# Nanobody design review: the bacterial vacuolar H+-transporting two-sector ATPase F subunit

Target sequence: MKFILIGDEHTVLGYSLIGIQGVVVKTAQEALDALSSASKDPEIGVILITQRIASLIQYEVNNARLAMSIPVVLEIPDRQGPLEGRESAMNIIQRLIGIKV

Starting nanobody, numbered sequentially along the chain: QVQLVESGGGLVQAGGSLRLSCAASESLSSLLVVGWFRQAPGPEREFVATIDIRDGVTYYRNSVKGRFTISRDNAKNTVYLQMNNMKPEDTAVYYCAALKRLSPNSRTVITYWGQGTQVTVSS

Computed backbone of the complex, before any changes:
Amino acid sequence: MKFILIGDEHTVLGYSLIGIQGVVVKTAQEALDALSSASKDPEIGVILITQRIASLIQYEVNNARLAMSIPVVLEIPDRQGPLEGRESAMNIIQRLIGIKV
Amino acid sequence: QVQLVESGGGLVQAGGSLRLSCAASESLSSLLVVGWFRQAPGPEREFVATIDIRDGVTYYRNSVKGRFTISRDNAKNTVYLQMNNMKPEDTAVYYCAALKRLSPNSRTVITYWGQGTQVTVSS
């Protein structure tokens, strides 16, 4: 099971520290394309999307979350979250998906 | 392939200052964001600071805000970390990292890491 992060360059750089691959998007269309591509990838089980980027495509994000299927789509804060520390970021992810590591 | 070379590490007394440099093998304008990370004795590497190369927006780890400043010099293809009022807990190997797009309009990115420079703060 793989994670992918859809977000800004600062957040993507921060999450690369814990081995989470990312795509950098700026517009609603880029975010839609990234979400669609990641949703079709059978290796991706969790899609992380920053709240600011999610707000550009909130309807599609909400629909993906309501489906309650693989991949799981989770909104994360883009400010200071995983950039505050790797252990803190992992705790956030574990809490959001309910899996203890 | 981007090469990043850190320098400026060393031994400093608590309360002192150091400036780290991260020299890139190509123009900074080809990079999206450059950041500093550190590995203390312990389980993990942690974020310190990042700077967006195009617009200059910065982010800092809370524990270093007001003490550390990240900046860039485009003419020298170098990013700096000015570390003031240093504390023993700042002791770590400091790594420079950068994001670059795989190709000019790609949303896919590659992360490049430097080799690291040791910073030791004595009490």

All structures and binding outcomes here were predicted in silico, and none was measured.

## The CDRs around target His10 and Val24

The first variant combined L32A in CDR1 with Y59I in CDR2 and came out far behind the starting design in the prediction. Binder Leu32 had rested against target Val24, and binder Tyr59 against target His10. The variant could not be placed reliably on the target. Smaller side chains may have weakened either contact.

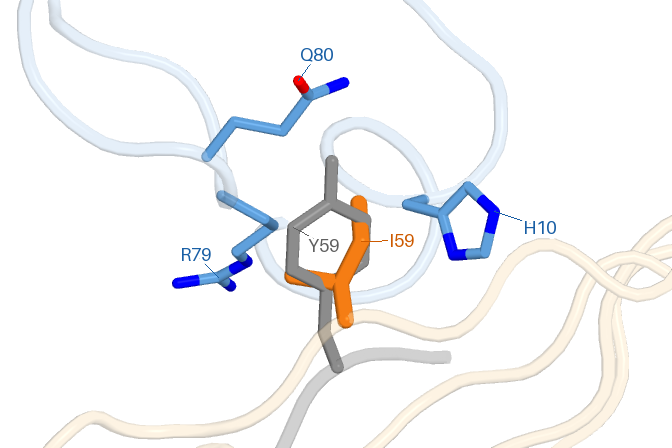
Y59I beside target His10, Arg79 and Gln80, with the old side chain gray, the new one orange and target residues blue. Each close-up shows one of several predicted models, with close polar atoms joined by dashes; a bond that most other predictions lack is treated as absent in the text.

R101W, in CDR3, outperformed the starting design in silico and became the incumbent, the base for further swaps. Binder Arg101 had only grazed Val24 on a target strand, whereas tryptophan packed against it. An aromatic face probably suited this nonpolar side chain better than a charged group did.

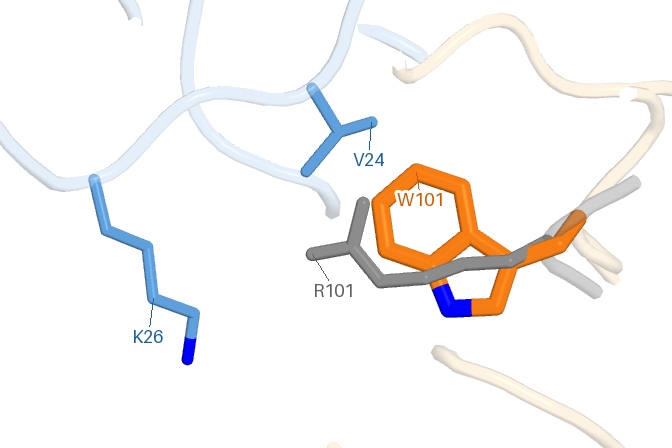
R101W near target Val24 and Lys26.

Combining D52L, V57H and Y59E in CDR2 with W101L gave a much poorer predicted binder, with no dependable pose. In the incumbent, binder Tyr59 lay against target His10, Arg79 and Gln80 and hydrogen-bonded to Gln80, while binder Val57 brushed His10. Replacing binder Asp52 removed a negative charge near target Glu9, but the other swaps, which took away two aromatic side chains, may have outweighed any relief.

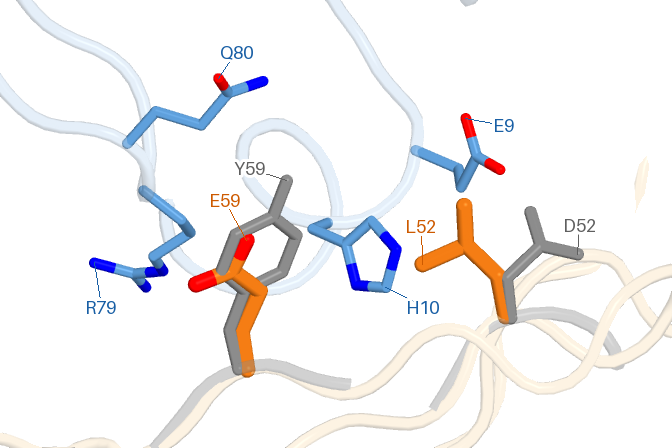
Y59E and D52L laid onto the earlier pose, with target Glu9, His10, Arg79 and Gln80.

The conservative CDR2 swap I51L was predicted to be very harmful. Binder Ile51 had scarcely reached target His10, so its contacts did not explain why the variant lacked a reliable pose.

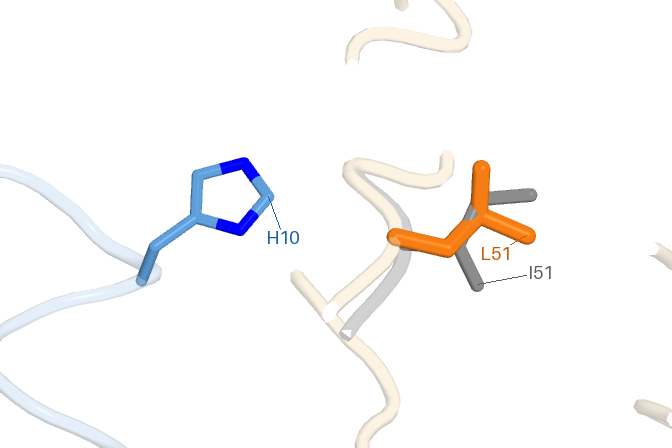
I51L near target His10.

## CDR3 at the target strand and CDR2 at the target loops

R107F, in CDR3, badly underperformed the incumbent in silico. Binder Arg107 had hydrogen-bonded backbone to backbone with target Val24 and formed a salt bridge with target Glu30, packing against both. Phenylalanine could not supply that charge pair, which may have contributed to its uncertain placement.

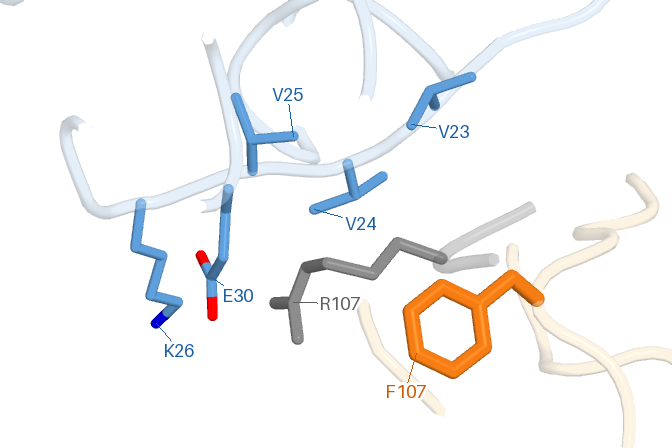
R107F laid onto the earlier pose, with target Val23 through Lys26 and Glu30.

The CDR2 variant Y59F was far inferior by the score. It kept the ring but removed the hydroxyl suited to hydrogen bonding with target Gln80, and no convincing pose emerged. That bond may have mattered in this particular CDR2 sequence.

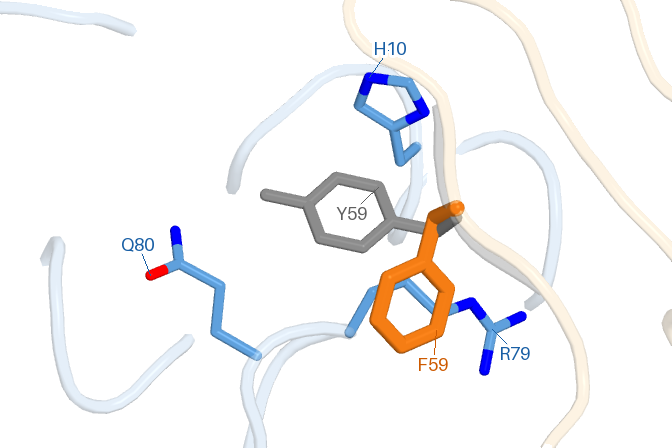
Y59F laid onto the earlier pose, with target His10, Arg79 and Gln80.

With R107K, the design came out far behind in the prediction and could not be positioned with confidence. Lysine retained the charge that had paired with target Glu30, so charge alone was evidently insufficient in this loop. Arginine's reach or broader hydrogen bonding may have counted here.

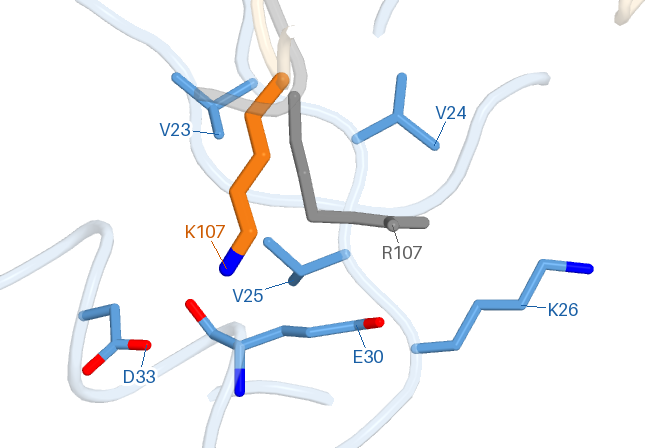
R107K laid onto the earlier pose, with target Val23 through Lys26, Glu30 and Asp33.

Pairing Y59F with R107K also gave a much poorer predicted binder. The binder's partners for target Gln80 and Glu30 changed together, and neither swap compensated for the other. The pose remained unresolved.

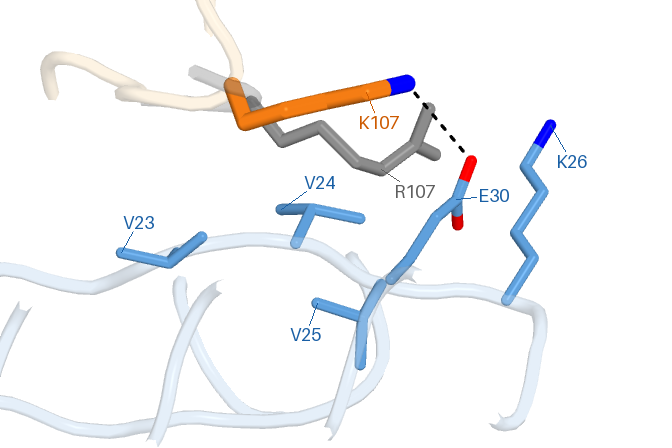
R107K beside target Val23 through Lys26 and Glu30.

The CDR3 swaps W101P and T108E were together predicted to be very harmful. Binder Trp101 had covered target Val24, while binder Thr108 only skimmed target Gly22 and Val23. No reliable complex emerged. Proline removed the aromatic surface and may have distorted the loop, although its effect could not be separated from that of the new charge.

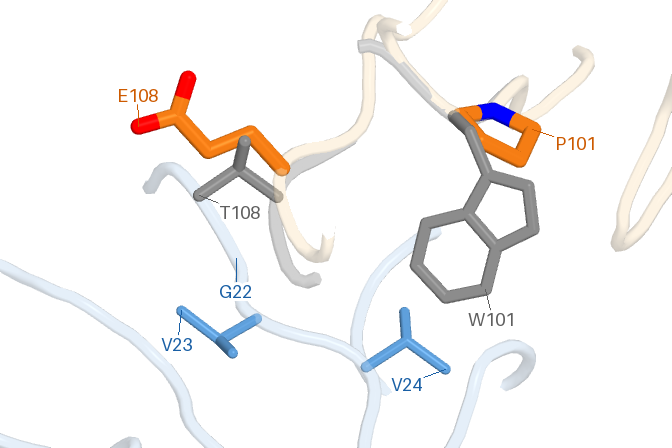
T108E and W101P laid onto the earlier pose, with target Gly22, Val23 and Val24.

A broader CDR3 variant, W101P, L102A, T108P and T111V, underperformed severely in silico. Binder Thr111 had hydrogen-bonded to target Ser16, which valine's side chain could not do, whereas binder Leu102 had made no consistent contact. The missing hydroxyl, the lost ring at target Val24 or the stiffening prolines could each have left the pose undefined.

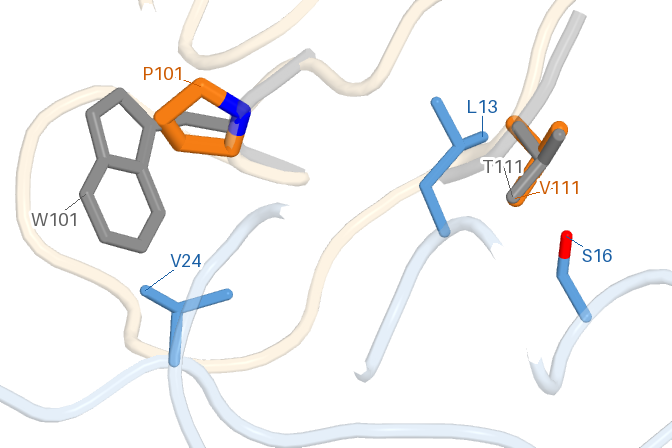
T111V and W101P with target Leu13, Ser16 and Val24.

R54K in CDR2, combined with R107N, was far inferior by the score and yielded no trustworthy pose. Binder Arg54 had sat near the similarly charged target Lys26, and lysine kept that charge. Asparagine, short and neutral, could not reproduce the salt bridge to target Glu30. The R101W design remained the incumbent.

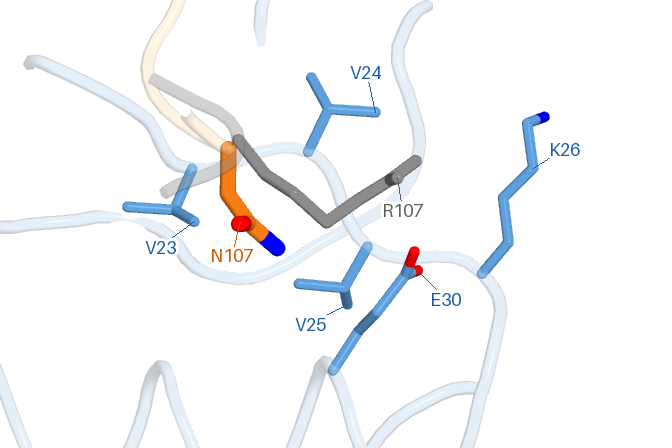
R107N beside target Val23 through Lys26 and Glu30.

## The target helix from Glu9 to Leu17

D52G together with Y59F came out ahead in the prediction, and both swaps were carried forward. Binder Gly52 lightly touched target His10 and no longer presented a negative charge to target Glu9, although binder Asp55 now lay near that glutamate. Binder Phe59 kept the packing against target His10, Arg79 and Gln80 without the hydrogen bond. Because Y59F alone had fallen far behind, D52G evidently made the difference, perhaps by easing repulsion or letting CDR2 settle differently.

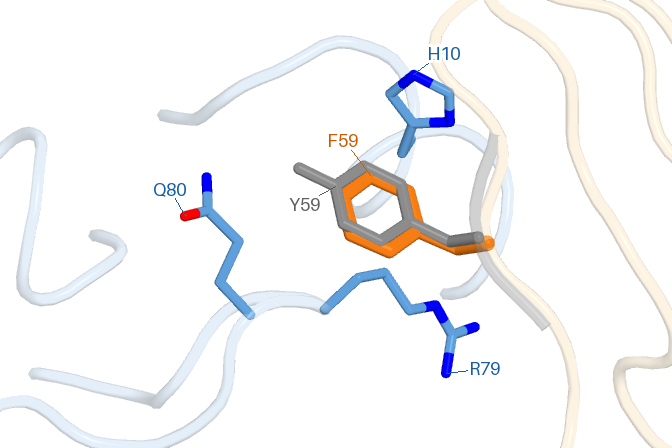
Y59F with target His10, Arg79 and Gln80.

G52L in CDR2 plus L99D in CDR3 made a far poorer predicted binder than the new incumbent, without a credible pose. Binder Leu99 had nestled against target Glu9, Val12 and Leu13. Aspartate there would have put a charge on a largely nonpolar patch and beside another acid. Leucine in place of binder Gly52 may also have crowded target His10.

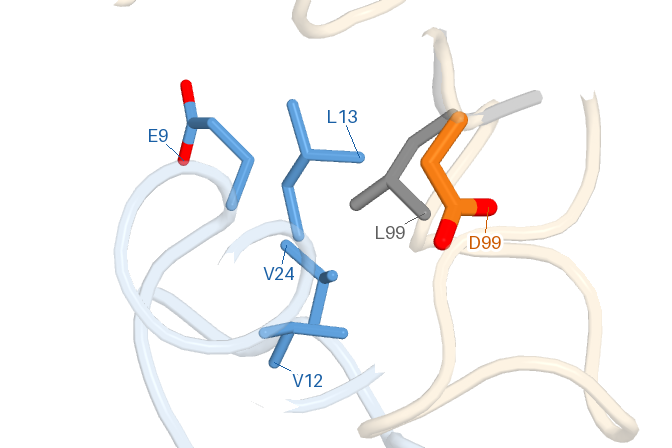
L99D laid onto the earlier pose, with target Glu9, Val12, Leu13 and Val24.

## The target strand from Gly22 to Val25 and its surroundings

The variant with G35K in CDR1, V57F in CDR2, and R107I and V109P in CDR3 greatly underperformed in silico. Its placement was uncertain, but the old contacts suggested several causes. Binder Gly35 and Val57 had grazed target Leu13 and His10, respectively, where added bulk might not fit. Isoleucine gave up the salt bridge to target Glu30. Binder Val109 had lain against target Gly22 and Val24, and proline, lacking a backbone NH, was probably ill suited to that strand edge.

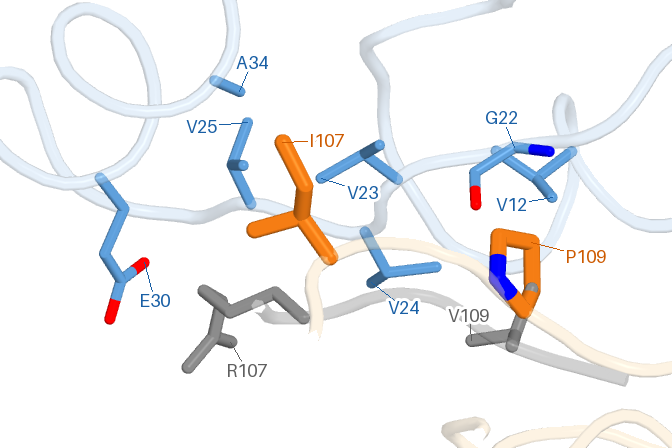
R107I and V109P laid onto the earlier pose, with target residues including Gly22 through Val25 and Glu30.

Changing CDR3 with W101Y, S103N, R107K and T108L gave a better predicted binder, which became the incumbent. Binder Tyr101 kept the packing against target Val24 and added a hydrogen bond to its backbone. Binder Leu108 packed against target Val23, which threonine had hardly reached. Binder Lys107 preserved the backbone pairing with target Val24 and the salt bridge to Glu30, and also met Val25. Binder Asn103, like the serine before it, made no lasting contact. R107K had fallen far behind in an earlier background, so its acceptance here probably depended on the surrounding sequence. No single swap could be credited.

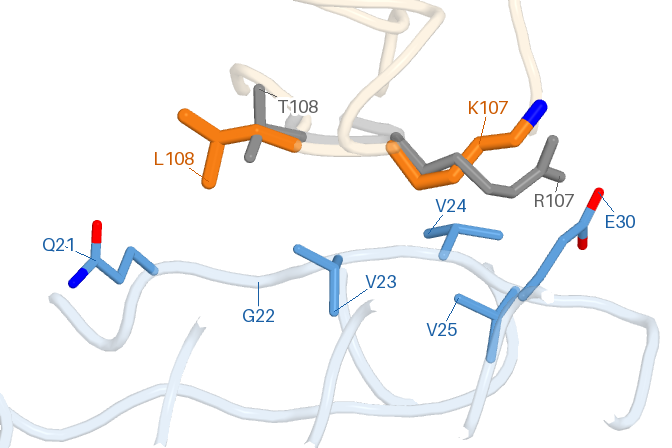
R107K and T108L with target Gln21 through Val25 and Glu30.

F59M with L108R was predicted to be harmless but no real improvement, and the incumbent stayed. Binder Met59 met target His10, Arg79 and Gln80 as phenylalanine had, suggesting that a ring was dispensable in this setting. Binder Arg108 kept the contact with target Val23, reached target Ile4 and hydrogen-bonded to target Gln21. These additions brought no net gain, though opposing effects of the two swaps could have cancelled.

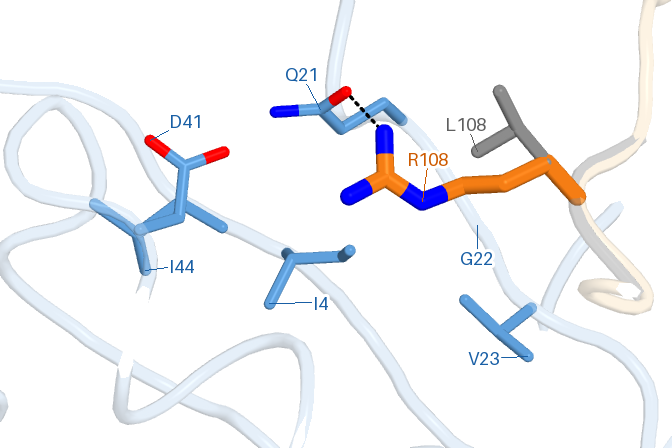
L108R with target residues including Ile4, Gln21 and Val23.

## The whole interface

The best design carried D52G, Y59F, R101Y, S103N, R107K and T108L. It was a far better predicted binder than the start, with a confidently modelled interface.

Final sequence: QVQLVESGGGLVQAGGSLRLSCAASESLSSLLVVGWFRQAPGPEREFVATIGIRDGVTFYRNSVKGRFTISRDNAKNTVYLQMNNMKPEDTAVYYCAALKYLNPNSKLVITYWGQGTQVTVSS

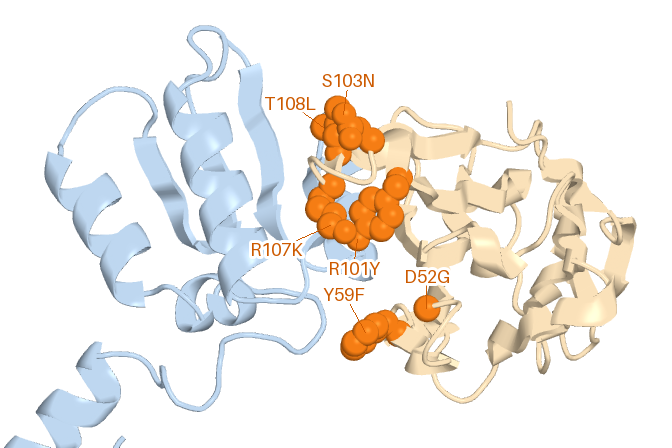
The final complex, with the target pale blue, the binder pale orange and side chains that differ from the start as orange spheres.

The predictions favored a binder that covered the target's Glu9 to Leu17 helix with nonpolar side chains: binder Val33, Phe37, Leu99 and Trp113. Binder Thr50 and Thr111 added hydrogen bonds to target His10 and Ser16, respectively. None of these positions was varied alone.

Along the target strand, the predictions favored an aromatic residue at binder position 101 against target Val24, and a positive side chain at binder position 107 for target Glu30. Lysine served there only alongside other CDR3 swaps. Binder residues 107 and 109 paired with the target backbone, and leucine or arginine at binder position 108 covered target Val23.

In CDR2, the favored arrangement was glycine at position 52 with a sizeable side chain at 59 against target His10, Arg79 and Gln80. Phenylalanine and methionine both served with binder Gly52, whereas every variant that replaced Tyr59 without it fell far behind.

The predictions argued against I51L and neutral residues at binder position 107. Less certainly, because they appeared only in combinations, they also disfavored new CDR3 prolines, leucine at binder position 52 and an acid at 99. Swaps that fell behind alone were still worth revisiting once their neighbors had changed.